Mutating a minibinder against a Bacillales kinase

The target was a kinase from Bacillales, possibly a single domain of it.

Target sequence: MNEAKTGYEIGSIVKMDYKTGVYVGEFMEQNGPRAVVKVLAVLKHPDQGDLHHPYDPDVPMFHERRALSYTEKALAPLRDIKLHTGEVPEYKASLERSLQAEIEMLDKLKRWAERGLDQLEGLRREYR

Starting minibinder: SAEEAFLAAAAEYDEEEDAVDIVMQAFIWYRRGKISEEFFVSILRRYFPYLEEVQIERLKGKWEREGDEEAAAELRALIERVQAEQAAAQ

Predicted structure:
Amino acid sequence: MNEAKTGYEIGSIVKMDYKTGVYVGEFMEQNGPRAVVKVLAVLKHPDQGDLHHPYDPDVPMFHERRALSYTEKALAPLRDIKLHTGEVPEYKASLERSLQAEIEMLDKLKRWAERGLDQLEGLRREYR
Amino acid sequence: SAEEAFLAAAAEYDEEEDAVDIVMQAFIWYRRGKISEEFFVSILRRYFPYLEEVQIERLKGKWEREGDEEAAAELRALIERVQAEQAAAQ
Repeated sequence: MNEAKTGYEIGSIVKMDYKTGVYVGEFMEQNGPRAVVKVLAVLKHPDQGDLHHPYDPDVPMFHERRALSYTEKALAPLRDIKLHTGEVPEYKASLERSLQAEIEMLDKLKRWAERGLDQLEGLRREYR
Repeated sequence: SAEEAFLAAAAEYDEEEDAVDIVMQAFIWYRRGKISEEFFVSILRRYFPYLEEVQIERLKGKWEREGDEEAAAELRALIERVQAEQAAAQ
């Protein structure tokens, strides 16, 4: 995608990446290299914790990061916005689904990590 | 302390790009009882100059959109107080 991207028509339905979350929204206006998007649905719930230290539980502050609300207007760079070509999900259902998906993903990662640690502790004993 | 932890985390973010998110996080901590109102207001004062008008309106409306009228009223009042202070200082 060309970095010198022009905006979309006002009212266009777009997909926006915003602080690790992904949303469907309405393109409201352009402000230079950034645009205002009004949120209609959540496709991916944002990651929790400190964005500068992904997967690090030992940060000073493990942030609670909420999804953007229905009709919340966010200012985002044009490079993080593209046309959305599918259905626009109902907001509440999309929020519940995306939250559940994030919970399930983290649970799977947790269980994978526990099994990996078990294997490595076993190997540590064998390598002695 | 919680306030020291908040400042340490916030120091890694960009004032111009992240101001609205920093303020949002500070208010969440305030609502959870982790930081004082005085500390939240200090954060709001610090980052207010970096907020665009649309971002100020986003903050004012956030908890209203989520149906939390008490939080919405409180945050709006604190933002309007700082907004008036910043306008008077010009």

All structures and binding outcomes here were predicted by computation, not measured.

Our calculations indicated that the first mutant, E12R+D18Y+Q25P, strongly disfavored complex formation. In the starting design, binder E12 hydrogen-bonded to target H52 and H53, D18 formed a salt bridge with target K19, and Q25 hydrogen-bonded to the backbone of target E64. The mutant could not be placed reliably. Proline may have disrupted helix 2, but its effect was not isolated.

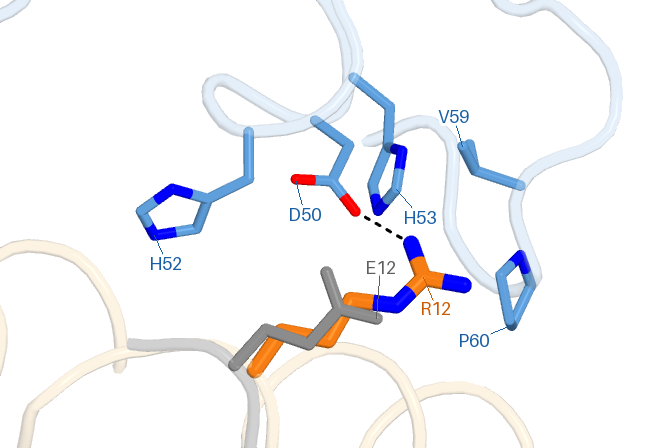
E12R beside target D50, H52, H53 and P60, with the old side chain gray, the new one orange and target residues blue. Dashes in these pictures mark polar contacts in a single prediction; the text counts only contacts that most of the models share.

The I79V mutation was predicted to spare affinity. Neither side chain at this helix 5 position kept contact with the target, so removing a methyl group probably mattered little. The starting design remained the baseline.

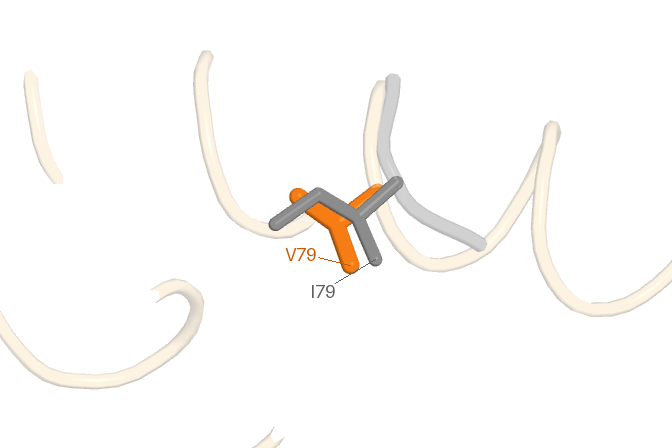
I79V, with no target residue near enough to draw.

With Q25D+W29R+K62V, binding was likely to be far poorer. Binder Q25 and W29 had rested against target H63 and M61, respectively, while K62 in helix 4 hydrogen-bonded to target A67 and S69 and paired with E72. Valine could offer none of those polar interactions, though the mutant gave no dependable pose to inspect.

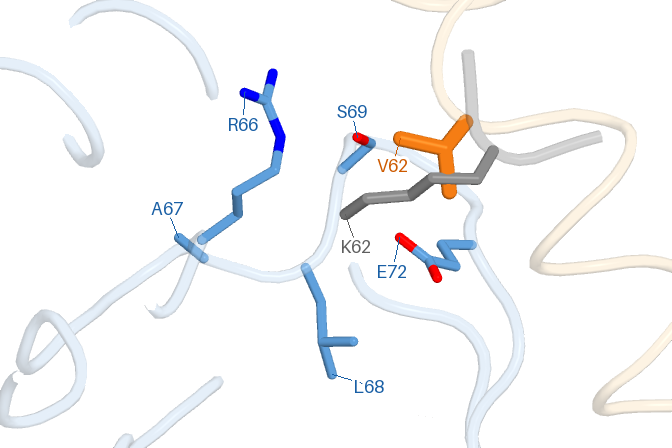
K62V with target R66, A67, S69 and E72.

V54N disfavored complex formation in our calculations. The valine, in helix 4, had packed against V36 and L75 on the target's strands. Asparagine made no lasting contact, and binder E52 lost its hold on target R34 and L75. This greasy patch appeared to need a nonpolar partner.

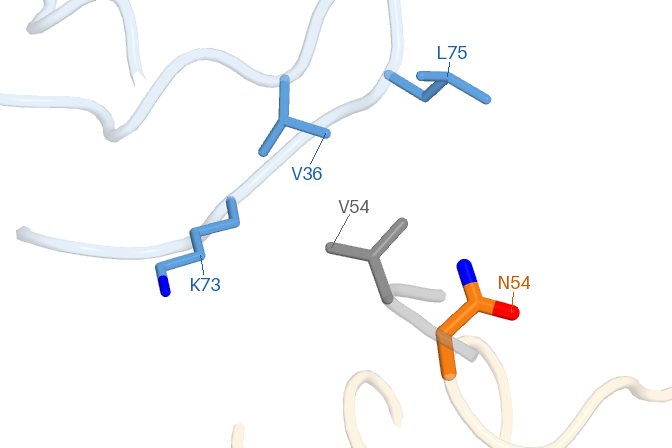
V54N with target V36, K73 and L75.

The E66D mutation compromised predicted affinity. Like the glutamate, the binder's new aspartate formed a salt bridge with target R66 and a hydrogen bond with S69. The contacts did not explain the loss, although the shorter side chain may have reached these partners less comfortably.

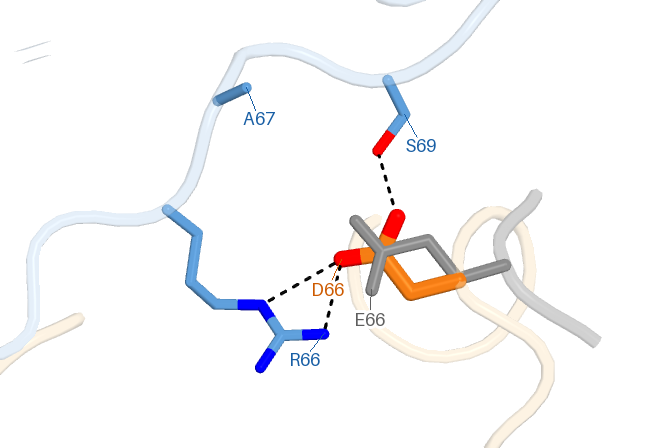
E66D with target R66, A67 and S69.

If I28N was made, binding was likely to be poorer. The isoleucine in helix 2 had leaned on target R66, whereas asparagine only grazed target E64. Charged side chains have hydrocarbon stems, and a nonpolar neighbor probably suited them better.

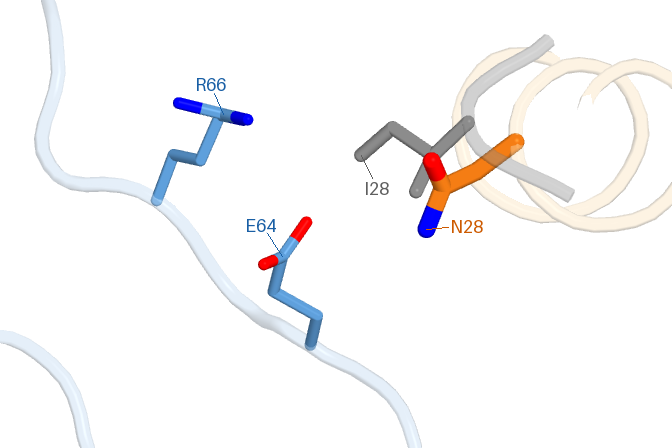
I28N with target E64 and R66.

Our calculations indicated that A5F greatly disfavored complex formation. The alanine in helix 1 had sat against target P60, and with phenylalanine no convincing complex emerged. There may have been too little room for a ring.

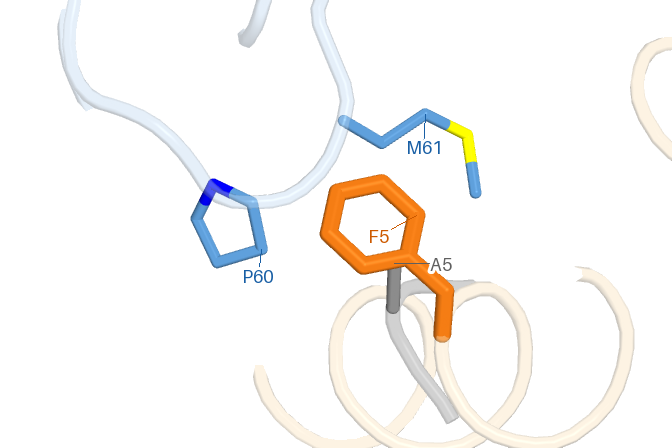
A5F with target P60 and M61.

The A8E+A10I+F48W mutations boosted predicted affinity. Binder E8 packed against target P60 as the alanine had, I10 newly brushed target M61, and position 48 stayed out of contact. Elsewhere, binder D18 gained a hydrogen bond to target H52, and E12 no longer sat near the like-charged target D50, although it gave up packing against H53. A subtle repositioning may have helped, but no single mutation could be credited. This mutant became the baseline.

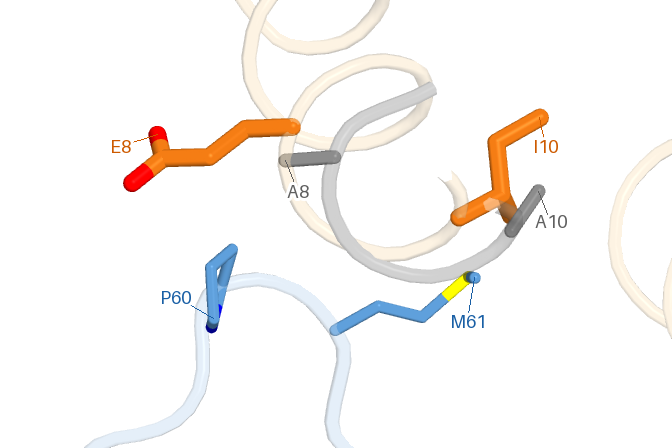
A8E and A10I with target P60 and M61.

With E12I+Y13N+E52D, binding was expected to be much poorer, and the pose was uncertain. Binder E12 had made only slight contact with target H53, but Y13 had packed against target D50, H52 and H63 and hydrogen-bonded to D50 and H63. E52 had paired with target R34. Losing the tyrosine's ring and reach was one plausible cause.

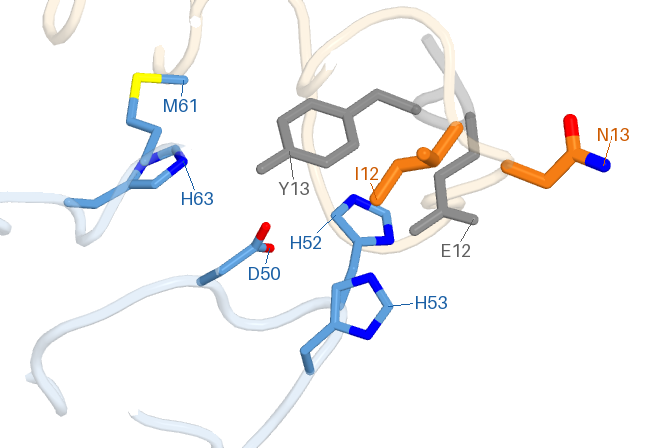
Y13N and E12I, laid onto the earlier design's pose, with target D50, H52, H53 and H63.

Our calculations indicated that A5K+E17Q+D21F strongly disfavored complex formation. Binder A5 now only skimmed target P60, E17 met target K19 through a backbone hydrogen bond, and D21 formed salt bridges with target K19 and R65. Phenylalanine would have removed those charge pairs, but no trustworthy pose was available to show the cause.

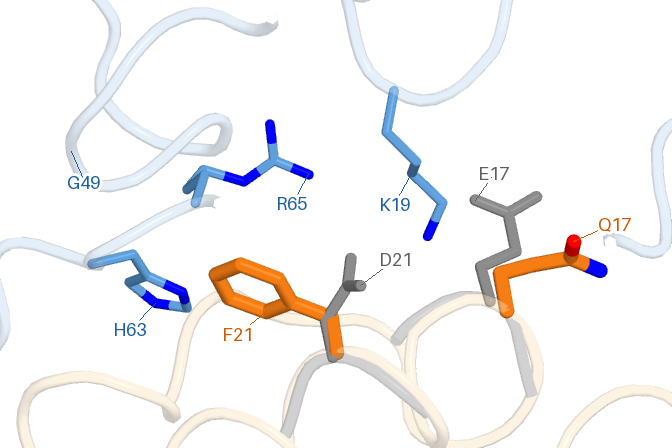
D21F and E17Q, laid onto the earlier design's pose, with target K19, H63 and R65.

The I22M mutation raised predicted affinity. Isoleucine at this helix 2 position had made no persistent contact, whereas methionine packed against target H63. Its longer, flexible side chain apparently reached a ring that the branched one could not. I22M joined the baseline.

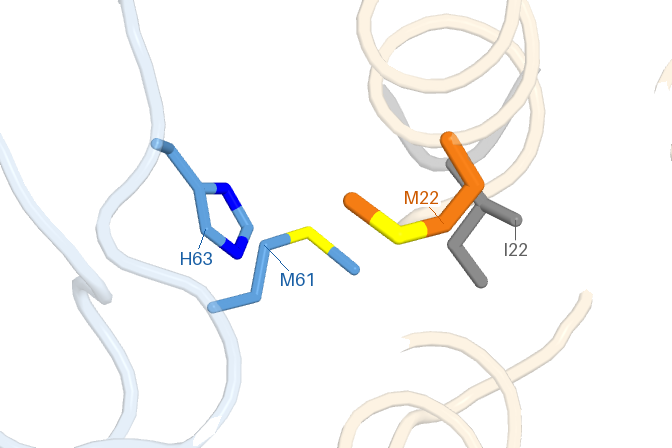
I22M with target M61 and H63.

If R32S+E52V+Q55F was made, binding was likely to be far poorer. Binder R32 and E52 had formed salt bridges with target E64 and R34, respectively, while Q55 lay lightly against target L75. The mutant found no reliable pose, perhaps because both charged anchors disappeared together.

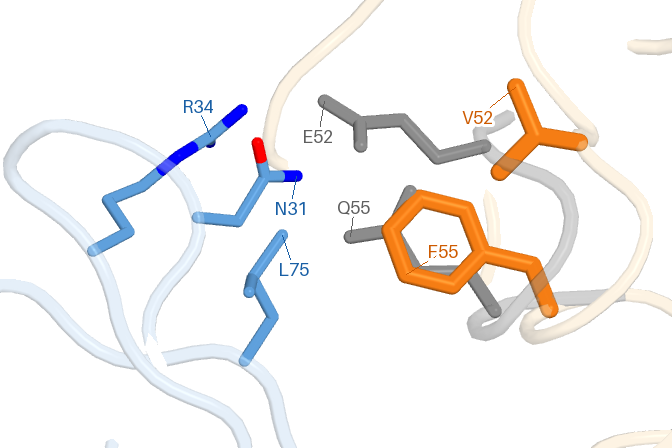
E52V and Q55F with target N31, R34 and L75.

Our calculations indicated that E12N+Q25I+I28K heavily disfavored complex formation. Binder N12 lost the hydrogen bond to target H53. I25 still packed against target M61 and H63 but lacked the bond to E64's backbone, and binder Y13 and M22 stopped packing against H63. K28 gained a salt bridge with target E64, which apparently could not offset the losses.

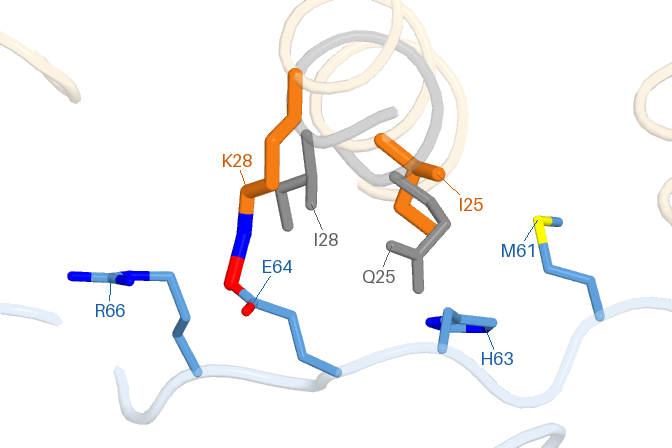
Q25I and I28K with target M61, H63, E64 and R66.

The I28R+W63F+E69P mutations severely compromised predicted affinity. Binder I28 had been resting on target E64, but the arginine lay against target R66, bringing positive charges together. F63 lost the tryptophan's slight contact with R66, and binder K62 lost its hydrogen bond to target S69. Position 69 of the binder touched no target residue steadily, though proline could have disturbed helix 5. Any of these might have contributed.

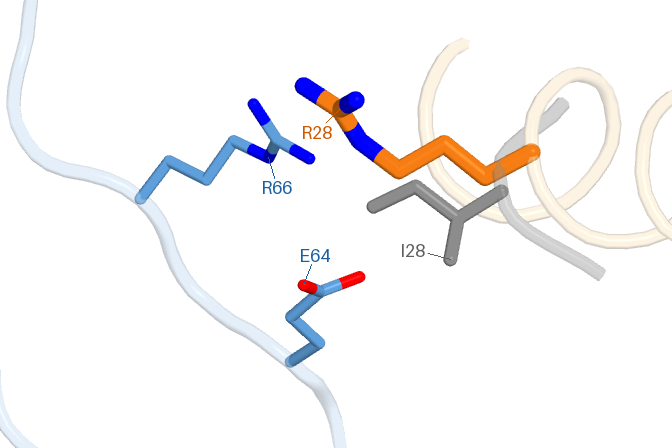
I28R with target E64 and R66.

With R32H+E52D+R65H, binding was likely to be much poorer. Binder R32 and E52 had supplied salt bridges, and binder R65 had packed against target S69 and E72. The replacements were all shorter, and histidine is mostly uncharged, which may explain why no credible pose formed.

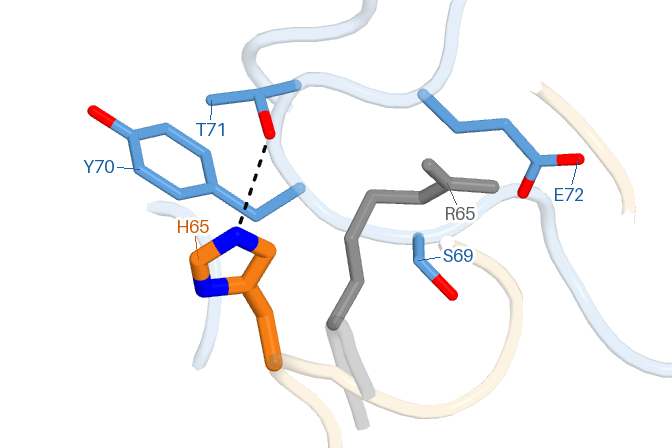
R65H with target S69, Y70, T71 and E72.

Our calculations indicated that D18L+E52V+K62S disfavored complex formation. Binder L18 swapped a hydrogen bond to target H52 for packing, and V52 lost the salt bridge with target R34. S62 only grazed target S69, surrendering the lysine's hydrogen bonds and its pairing with target E72. New contacts from binder A9, E17 and D21 seemingly did not compensate.

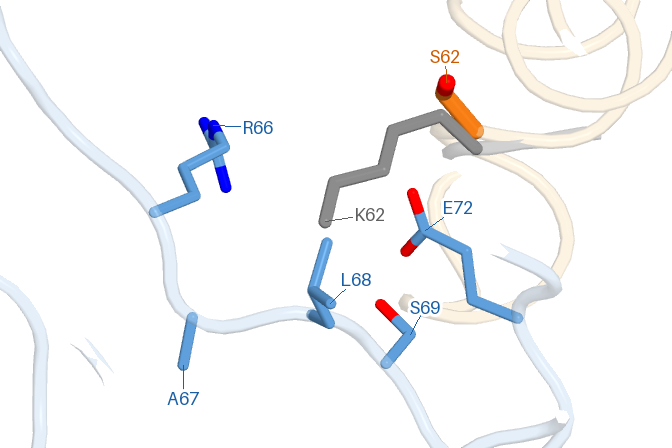
K62S with target R66, A67, S69 and E72.

The M24L+A72G+L75M mutations boosted predicted affinity. Binder M24 in helix 2 had just brushed target E72, and leucine made no stable contact. Neither did binder positions 72 and 75 in helix 5, before or after. Binder E66 moved near the like-charged target E72, so the contacts did not explain the gain, and altered packing within the binder was only a possibility. All three mutations entered the baseline.

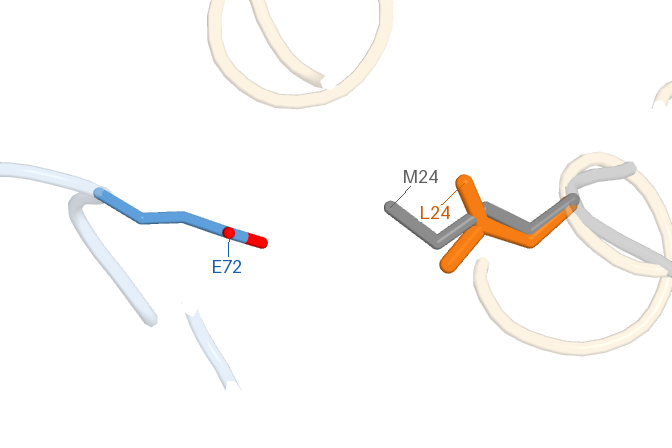
M24L with target E72.

If Q25D was made alone, binding was likely to be far poorer. Aspartate kept the packing against target M61 and H63 and hydrogen-bonded to H63, but lost the bond to target E64's backbone. Binder K62 also lost its bond to target S69, and new salt bridges elsewhere did not rescue the mutant. Glutamine's length and neutral amide, which can donate a hydrogen bond, probably suited this spot better.

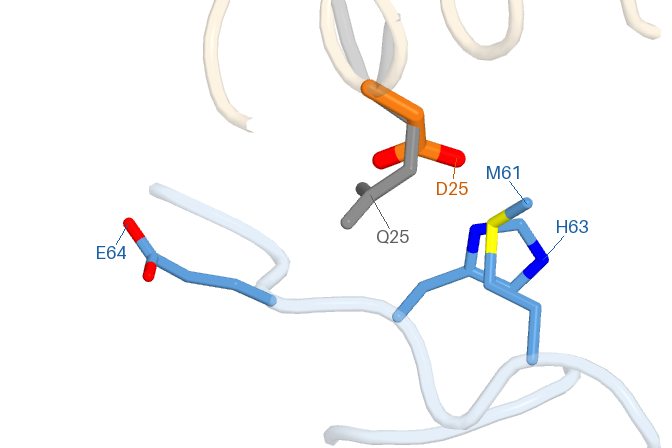
Q25D with target M61, H63 and E64.

The best design carried A8E+A10I+I22M+M24L+F48W+A72G+L75M. It was predicted to bind far better than the starting minibinder, with a confidently modelled interface.

Final sequence: SAEEAFLEAIAEYDEEEDAVDMVLQAFIWYRRGKISEEFFVSILRRYWPYLEEVQIERLKGKWEREGDEEAGAEMRALIERVQAEQAAAQ

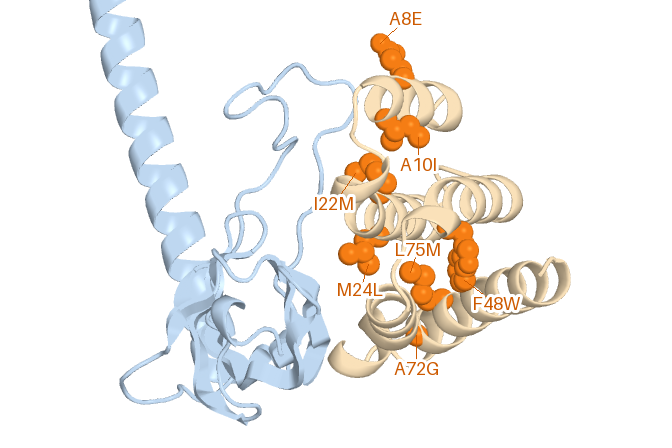
The final complex, with the target pale blue, the binder pale orange and side chains that differ from the start as orange spheres.

Overall, the predictions favored a binder that covered the target's loop from P60 to S69 and reached its neighboring strands. Single mutations gave the clearest guidance on the binder: methionine at 22 to reach target H63, glutamine at 25 for target E64's backbone, nonpolar residues at 28 beside target E64 and R66 and at 54 against target V36 and L75, and glutamate rather than aspartate at 66 for target R66 and S69.

Combined mutants suggested, less firmly, keeping binder Y13 against target D50, H52 and H63, and W29 against target M61. They also supported the charge pairs of binder D21 with target K19, R32 with target E64, E52 with target R34, and K62 with target E72. Binder R58 also paired with E72 but was never varied. The predictions argued against bulk at binder position 5, polar replacements at the nonpolar contacts, and shortening the side chains that carried hydrogen bonds and salt bridges.